# Fitting a nanobody to a PIN-family toxin surface

The chemical problem at this site is that helical leucines lie among charged side chains, beside a polar loop. A binder has to cover the greasy parts without stranding the polar groups away from water. The target is a putative PIN-family toxin component of a toxin-antitoxin system from a Poribacteria bacterium, and the binder is a nanobody (VHH).

Target sequence: MNEPEQRQQIYRATLDTNVFVRAIIQTDNLANELIRLWRNKYFVLVLPKMVVEELQDVVSRRSFIRKYQYPLTRATHLIDEINQRATIVEIQSSFEFCRDVSDNPLVDCAIQEKVHFLVSYDKDLLDDPELNRNLFEYGVEIIDPLVFLEKLRDAEINTYASNINID

Starting nanobody: QVKLQESGGGLVQPGESLTLSCAVSVRDFWLYIMGWYRQAPGKQREMVASISIFSFTDYLDSVKGRFTVSRDNTKNTVKLQMNSLKPEDTAIYYCNAHSLEYDDNYDYWGQGTQVTVSS

Predicted complex (target, then binder):
């Protein structure tokens, strides 16, 4: 049966904390569109527990709320959705591939859970050739959110073509 | 620069239908959230319908079920099908394009097209 394999364009992705932070501090941006796509099951969101904890810590800081002027309820609603609907995992081992040790849980999760993409705005992850080479050997690509959006669009186009193209 | 051209407005009787169209001259149209807004005399401009890059739609409550927004990424157009029109729908209707290419979330507007639903 190939419906799950035809839906191989149904990607599994780990999103860096900075994607969620952007979606919280400003509406109607690219990050918010990715969150909407996740809510509508266009991809499977897989996160290490430590990223969820980091997100909650950052967006609940009073100084951060005052700086970016977002309602705390927007942040708590998203975090509740993540806790209820995302695949949240404990890291079993560390590969220690990252220059910044604090990024290792993100990378370790992506490898352990065999995601297709690790999605981040962080150029230290995007532009690290050795890290990218290492993750490629595990079948994981590090991409920015715009590239991920393009992947999701391309997968949707292929799904649509399959559903209506009978002849 | 992004240019938006609305068309399809006019004078109709209550209960009739109109289709508004917006042609958008832009390179990567698929990266724009498109919307229809309206402004009646003496009132603030309000969102009527929006359609995201994956065609998720949102509607003003008073038009839900009567209006349908759609987009064609091969023709760079967005359309608003307006059924069961009421005098309350009389307004200038504006096409809006909201870019996802920029962190600043730029908005672009058309010049508007008049829709008048007579008594």
């Amino acid at each position: 049966m190939n419906e799950p394999e035809q839906r191989q364009q149904i990607y599994r992705a780990t999103l860096d904390t900075n994607v969620f932070v952007r979606a919280i501090i400003q509406t109607d941006n690219l990050a918010n569109e990715l969150i909407r796509l996740w809510r509508n099951k266009y991809f499977v969101l897989v996160l290490p527990k430590m990223v969820v904890e980091e997100l909650q810590d950052v967006v609940s800081r009073r100084s951060f709320i005052r700086k970016y002027q977002y309602p705390l309820t927007r942040a708590t609603h998203l975090i509740d959705e993540i806790n209820q609907r995302a695949t949240i995992v404990e890291i079993q081992s560390s590969f220690e591939f990252c220059r910044d040790v604090s990024d290792n849980p993100l990378v370790d999760c992506a490898i352990q859970e065999k995601v297709h993409f690790l999605v981040s705005y962080d150029k230290d992850l995007l532009d690290d050739p050795e890290l990218n080479r290492n993750l490629f050997e595990y079948g994981v690509e590090i991409i920015d959110p715009l590239v991920f959006l393009e992947k999701l669009r391309d997968a949707e186009i292929n799904t649509y073509a399959s559903n209506i193209n009978i002849d | 620069q992004v240019k938006l051209q609305e068309s399809g407005g006019g004078l109709v009787q209550p209960g009739e239908s109109l289709t508004l169209s917006c042609a958008v001259s832009v390179r990567d149209f698929w990266l724009y959230i498109m919307g229809w807004y309206r402004q009646a005399p003496g009132k603030q401009r309000e969102m009527v319908a929006s359609i995201s890059i994956f065609s998720f739609t949102d509607y003003l409550d008073s038009v839900k079920g009567r209006f349908t927004v759609s987009r064609d990424n091969t023709k760079n157009t967005v359309k608003l099908q307006m059924n069961s029109l009421k005098p309350e729908d009389t307004a200038i209707y504006y096409c809006n394009a909201h870019s996802l290419e920029y962190d600043d979330n730029y908005d672009y507007w058309g010049q508007g097209t008049q829709v008048t639903v007579s008594s």

Every structure here is computed, as is every verdict on whether binding rises, falls or holds; nothing is measured. Numbering is sequential along each chain, with no antibody scheme. Each candidate is built on and compared with the current lead, initially the starting nanobody. Substitutions always refer to the binder.

## The Asp28 loop and the Glu33 helix

The first candidate is p.His98Tyr in CDR3, where histidine rests against target Asp28 and hydrogen-bonds to its backbone. The substitution seems, in the prediction, to hurt binding badly. No reliable complex emerges, so the reason is a guess: the longer ring may not fit against the loop.

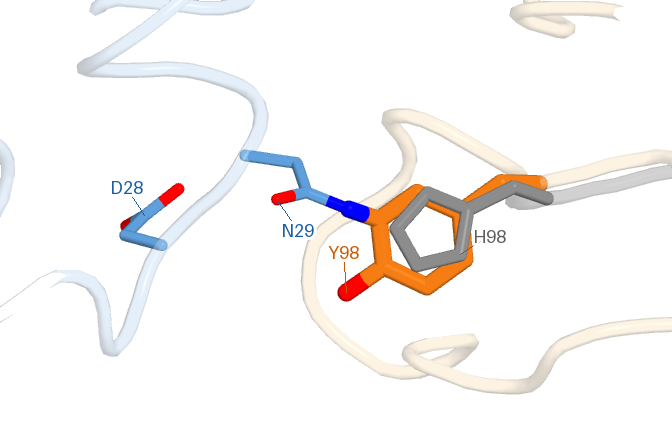
Binder p.His98Tyr near target Asp28 and Asn29, with the old side chain gray, the new one orange and target residues blue. Only one of the repeated predictions is pictured each time, with dashes for its possible hydrogen bonds; the description keeps to bonds found in a majority of the models.

In CDR2, p.Ser52Asn replaces a serine that hydrogen-bonds to target Glu33. The predicted interaction suffers severely, and the binder's placement becomes uncertain. Asparagine can also donate hydrogen bonds, so the likely trouble is its greater size and different reach.

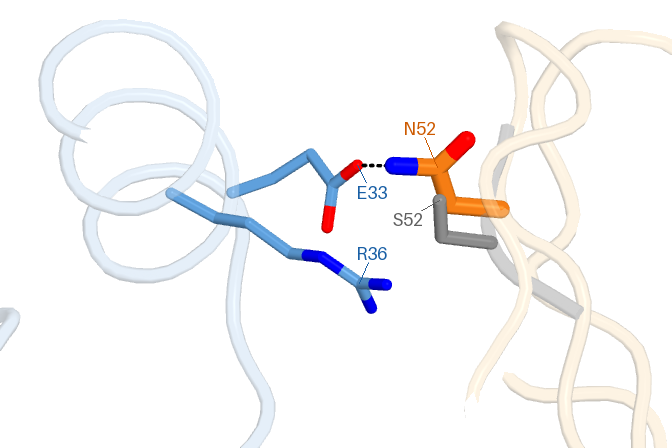
Binder p.Ser52Asn with target Glu33 and Arg36.

Next, p.Asn105Ser shortens a CDR3 residue that only grazes target Gln26, Asp28 and Asn29. This variant is predicted to bind about as well as the current lead, which stays. Serine makes no lasting contact, suggesting that the asparagine contributes little.

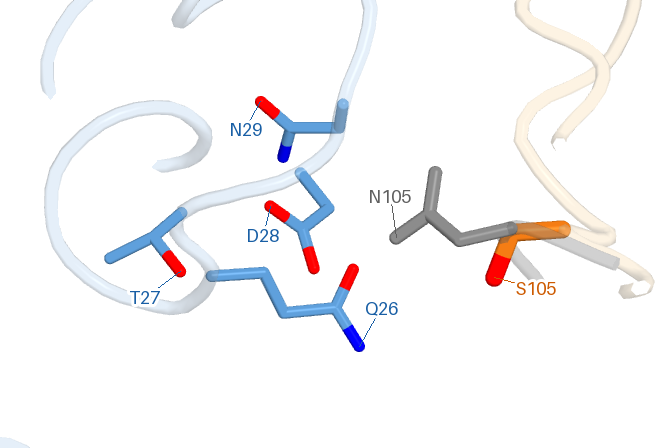
Binder p.Asn105Ser with target Gln26, Thr27, Asp28 and Asn29.

## CDR2 and the helical face

One candidate combines p.Ser52Lys, p.Ile53Asn and p.Phe56Glu. Besides the serine's bond to Glu33, this affects Ile53, which lies against target Glu33 and Leu149, and Phe56, which covers target Arg36, Leu37, Asn40 and Tyr42. Predicted binding is greatly impaired, with no dependable docking. Lysine and glutamate might look like partners for Glu33 and Arg36, but the set probably costs too much close nonpolar contact. The blame cannot be divided.

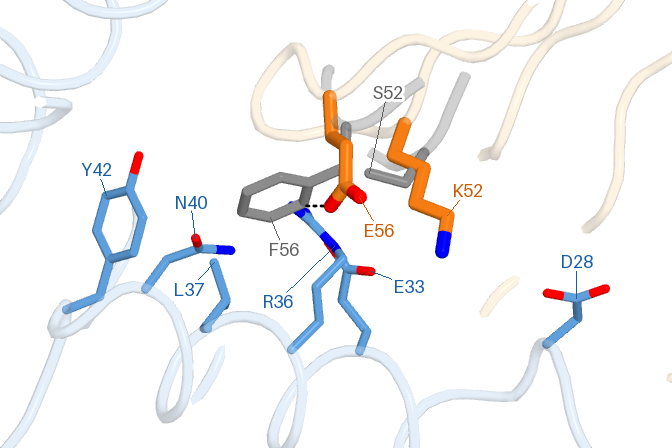
Binder p.Phe56Glu and p.Ser52Lys with target Asp28, Glu33, Arg36, Leu37, Asn40 and Tyr42.

Another joins p.Ile33Phe, p.Phe56Tyr and p.Asn105Leu. Binder Ile33, in CDR1, just brushes target Glu33, Phe56 covers the patch around Leu37, and Asn105 skims the loop. The expected effect on affinity is strongly detrimental, and the complex is poorly defined. Added bulk may crowd the interface, though this does not show that tyrosine alone would fail at 56.

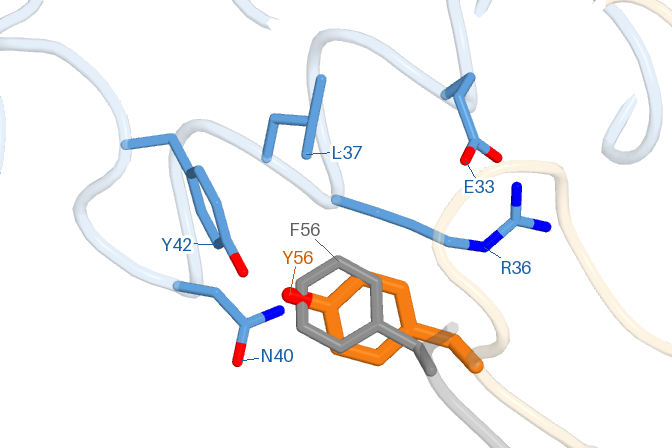
Binder p.Phe56Tyr with target Glu33, Arg36, Leu37, Asn40 and Tyr42.

Now take p.Ile53Pro, p.His98Val and p.Asp103Gly. The old residues supply, respectively, contact with target Glu33 and Leu149, the hydrogen bond to the Asp28 backbone, and a salt bridge to target Arg22. Introduce all three and you get a predicted improvement in binding, making this the current lead.

Pro53 keeps only the Glu33 contact, while Val98 and Gly103 lightly touch Asp28. Binder Ile33 now rests on Asp28, and binder Phe54 meets Glu33 and hydrogen-bonds to it through the backbone. Phe54 leaves target Tyr42 and Glu156, and binder Asp58 loses its salt bridge to Arg36.

Proline may shape CDR2 for a closer fit around Glu33, but no substitution can be credited alone. Neither salt bridge appears essential, nor does the histidine's hydrogen bond, which fits size being tyrosine's problem at 98.

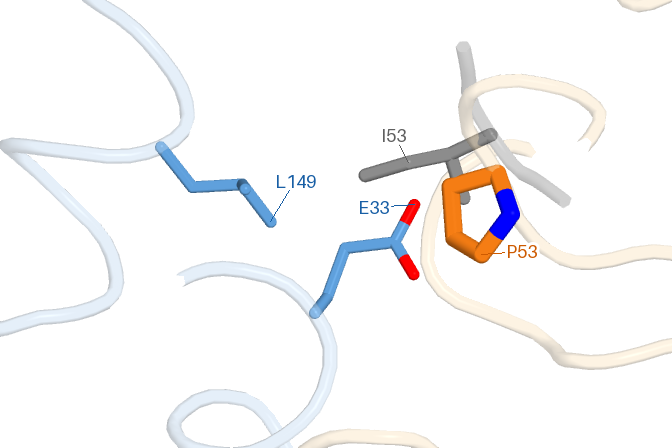
Binder p.Ile53Pro with target Glu33 and Leu149.

On that background come p.Trp30Tyr, p.Phe54Asn and p.Phe56Glu. In CDR1, Trp30 lies on target Leu149, Glu150 and Arg153. Phe54 contacts Glu33, Leu37, Leu149, Leu152 and Arg153, while Phe56 covers Glu33, Arg36, Leu37 and Asn40. Together the changes seem to hurt modelled binding severely, leaving no trustworthy arrangement. Shrinking one ring and swapping two for polar groups probably uncovers the target's leucines.

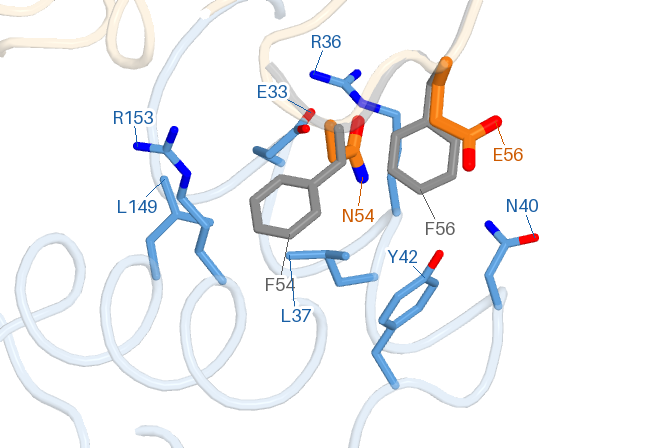
Binder p.Phe54Asn and p.Phe56Glu, laid onto the earlier design's pose, with target Glu33, Arg36, Leu37, Asn40, Tyr42, Leu149 and Arg153.

With p.Pro53Lys, a positive side chain replaces the proline resting on target Glu33. The computed interaction suffers heavily, and no convincing complex forms. Despite the nearby acid, lysine may be too long and flexible here, and it would bring its charge toward target Arg153.

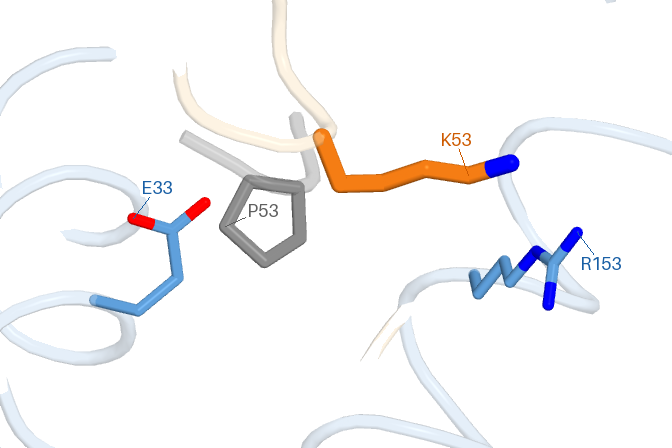
Binder p.Pro53Lys, laid onto the earlier design's pose, with target Glu33 and Arg153.

## CDR3 and the rim of the site

The substitution p.Asp104Trp removes a negative charge close to target Asp28. This variant is expected to be about as effective a binder as the current lead and is not kept. Tryptophan lies against target Gln26 and hydrogen-bonds to it. Perhaps this edge is too exposed for the new contact, or the relief of repulsion, to count for much.

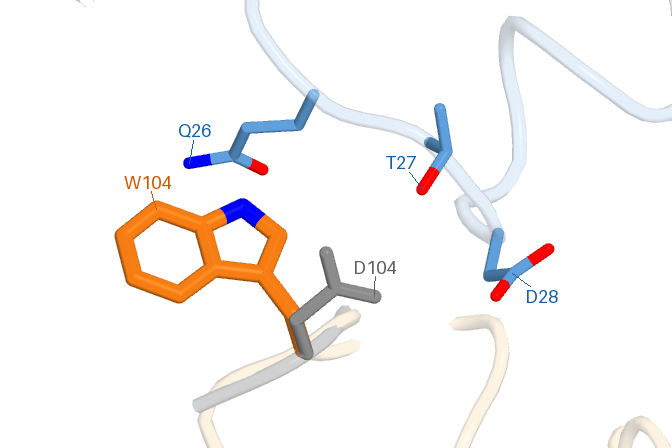
Binder p.Asp104Trp with target Gln26, Thr27 and Asp28.

A charge reversal, p.Glu101Arg, alters a residue that leans on target Leu146. Predicted binding is improved, and this becomes the current lead. Arginine touches the same leucine and gains no salt bridge, so the contacts do not explain the result. A positive charge may simply suit a site with several acidic residues.

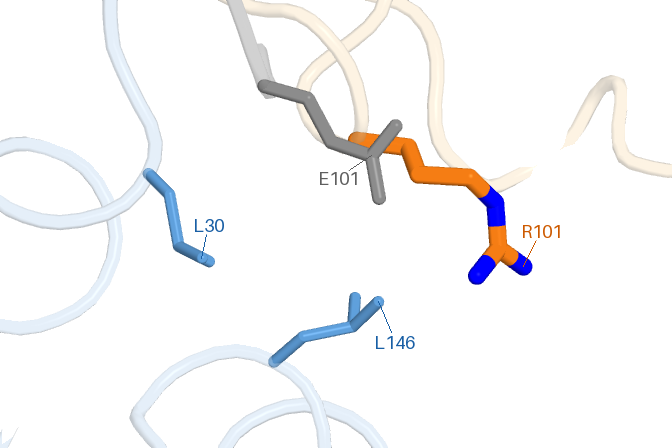
Binder p.Glu101Arg with target Leu30 and Leu146.

Then p.Tyr106Ile replaces a ring with no persistent target contact. No appreciable effect on affinity is expected, and the current lead stands. Isoleucine also stays clear of the target. Binder Arg101 loses its contact with Leu146, which suggests that this contact is not the source of arginine's advantage.

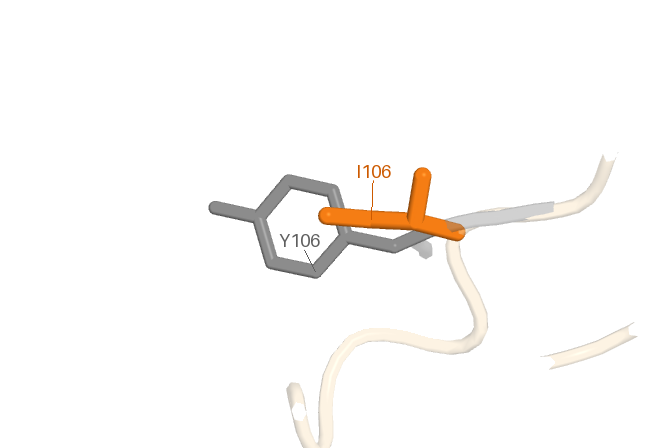
Binder p.Tyr106Ile, with no target residue close enough to be drawn.

## Around Glu33 and Leu30

The next candidate carries p.Pro53Gly, p.Phe54Glu and p.Leu100Tyr. Pro53 and Phe54 both meet target Glu33, Phe54 also reaches the leucine patch, and Leu100 in CDR3 sits against target Asn29, Leu30 and Glu33. What you get is a steep decline in predicted binding, with no settled binding mode. A looser backbone, a carboxylate among leucines and a larger residue at 100 could each contribute.

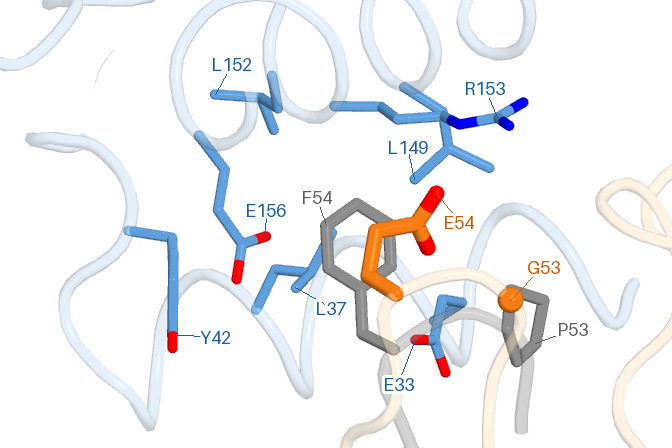
Binder p.Phe54Glu and p.Pro53Gly with target Glu33, Leu37, Tyr42, Leu149, Leu152, Arg153 and Glu156.

On its own, p.Pro53Leu exchanges the proline against target Glu33 for a larger hydrophobe. In the prediction, it seems to hurt binding a great deal. Leucine touches Glu33 and Leu149 and makes its own backbone hydrogen bond to Glu33. However, binder Phe54 loses its bond and contact with Glu33 and its contact with Leu149, reaching Glu156 instead. That partly resembles the starting arrangement with isoleucine, so proline's value may lie in how it positions Phe54.

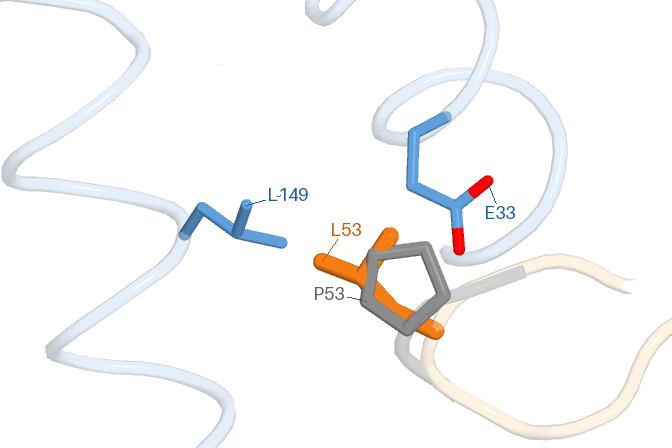
Binder p.Pro53Leu with target Glu33 and Leu149.

Consider p.Leu31Pro, p.Ile33Phe and p.Ser52Leu together. Binder Leu31 contacts target Leu146, binder Ile33 rests on Asp28, and Ser52 hydrogen-bonds to Glu33. The modelled interaction suffers greatly, and the binder cannot be placed reliably. Leucine cannot supply serine's hydrogen bond, and every larger residue tried at 52 accompanies a predicted loss, though the CDR1 changes may also matter here.

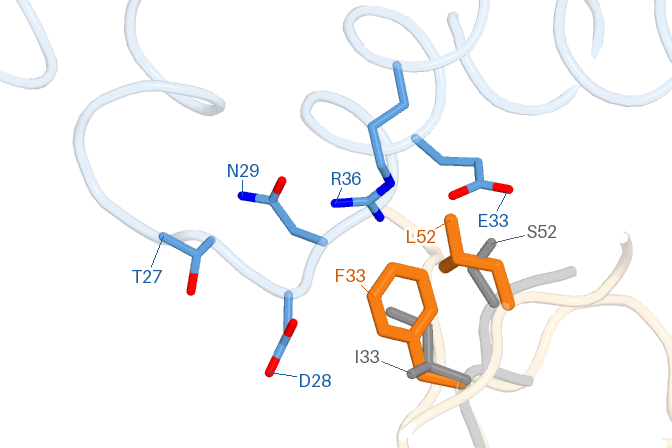
Binder p.Ile33Phe and p.Ser52Leu, laid onto the earlier design's pose, with target Thr27, Asp28, Asn29, Glu33 and Arg36.

In CDR3, p.Ser99Asp changes a residue that has no steady hold on the target. This variant is predicted to be a stronger binder and becomes the current lead. Aspartate makes no lasting contact either, but neighboring Leu100 gains contact with target Asp28 and a backbone-to-backbone hydrogen bond with target Leu30. Binder Phe56 regains Tyr42, while Arg101 leaves Leu146. The benefit is probably indirect, through the shape of CDR3.

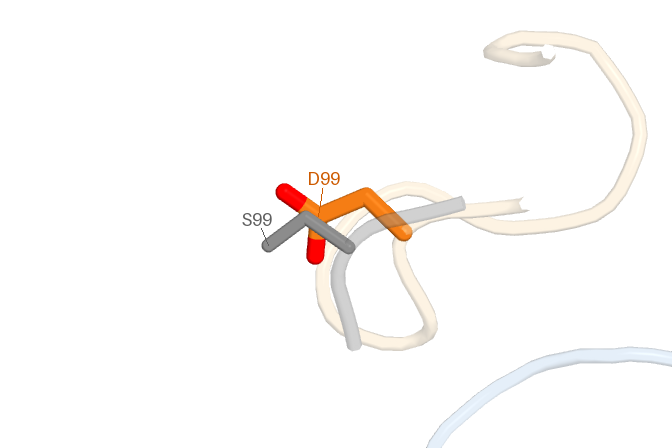
Binder p.Ser99Asp, with no target residue close enough to be drawn.

Another set is p.Trp30Glu, p.Phe56His and p.Leu100Tyr. Trp30 covers target Leu149, Glu150 and Arg153, Phe56 spans the patch from Glu33 to Tyr42, and Leu100 nestles against Asp28, Asn29, Leu30 and Glu33. Predicted binding is severely impaired, without a credible complex. Making all three more polar plausibly weakens their fit, and glutamate at 30 could also repel Glu150.

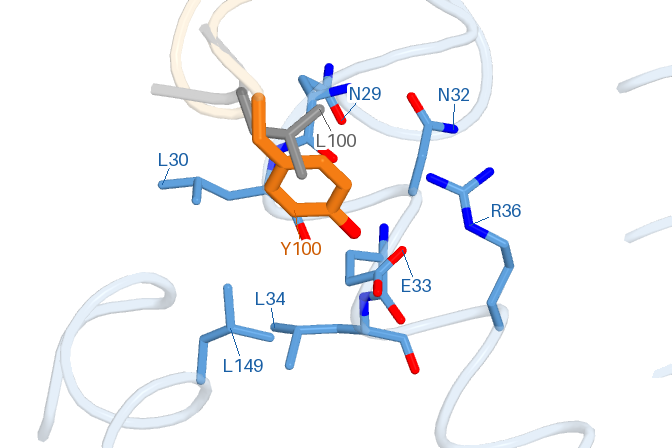
Binder p.Leu100Tyr, laid onto the earlier design's pose, with target Asn29, Leu30, Asn32, Glu33, Leu34, Arg36 and Leu149.

## The whole interface

The best design carries p.Ile53Pro, p.His98Val, p.Ser99Asp, p.Glu101Arg and p.Asp103Gly. It is predicted to bind far better than the start, with a confidently modelled interface. In that model, binder Arg101 rests on target Leu30. Binder Asp104 lies along target Gln26, Thr27 and Asp28, hydrogen-bonding to the latter two despite Asp28's like charge.

Final nanobody: QVKLQESGGGLVQPGESLTLSCAVSVRDFWLYIMGWYRQAPGKQREMVASISPFSFTDYLDSVKGRFTVSRDNTKNTVKLQMNSLKPEDTAIYYCNAVDLRYGDNYDYWGQGTQVTVSS

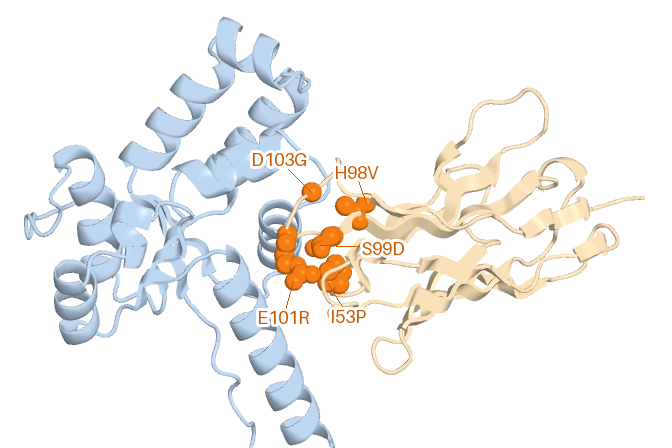
The whole final complex, with the target pale blue, the binder pale orange and side chains that differ from the start as orange spheres.

The predictions favor large hydrophobic side chains over the target's helices: binder Trp30 on Leu149, Phe54 among Leu37, Leu149 and Leu152, and Phe56 over Leu37 and Tyr42. Binder Leu31 covers Leu146, and Leu100 sits at Leu30. These positions change only in combinations, so their individual importance is inferred.

Around target Glu33, the predictions favor a small hydrogen-bond donor, serine, at binder position 52 and proline at 53, with the Phe54 backbone also bonding to the acid. In CDR3 they favor aspartate at 99 and arginine at 101, and accept valine at 98 and glycine at 103. Positions 104 to 106 tolerate the single changes tried.

They disfavor tyrosine at 98, larger residues at 52, lysine or leucine at 53, and combinations that trade the aromatic rings for polar groups, even where an opposite charge on the target looks inviting.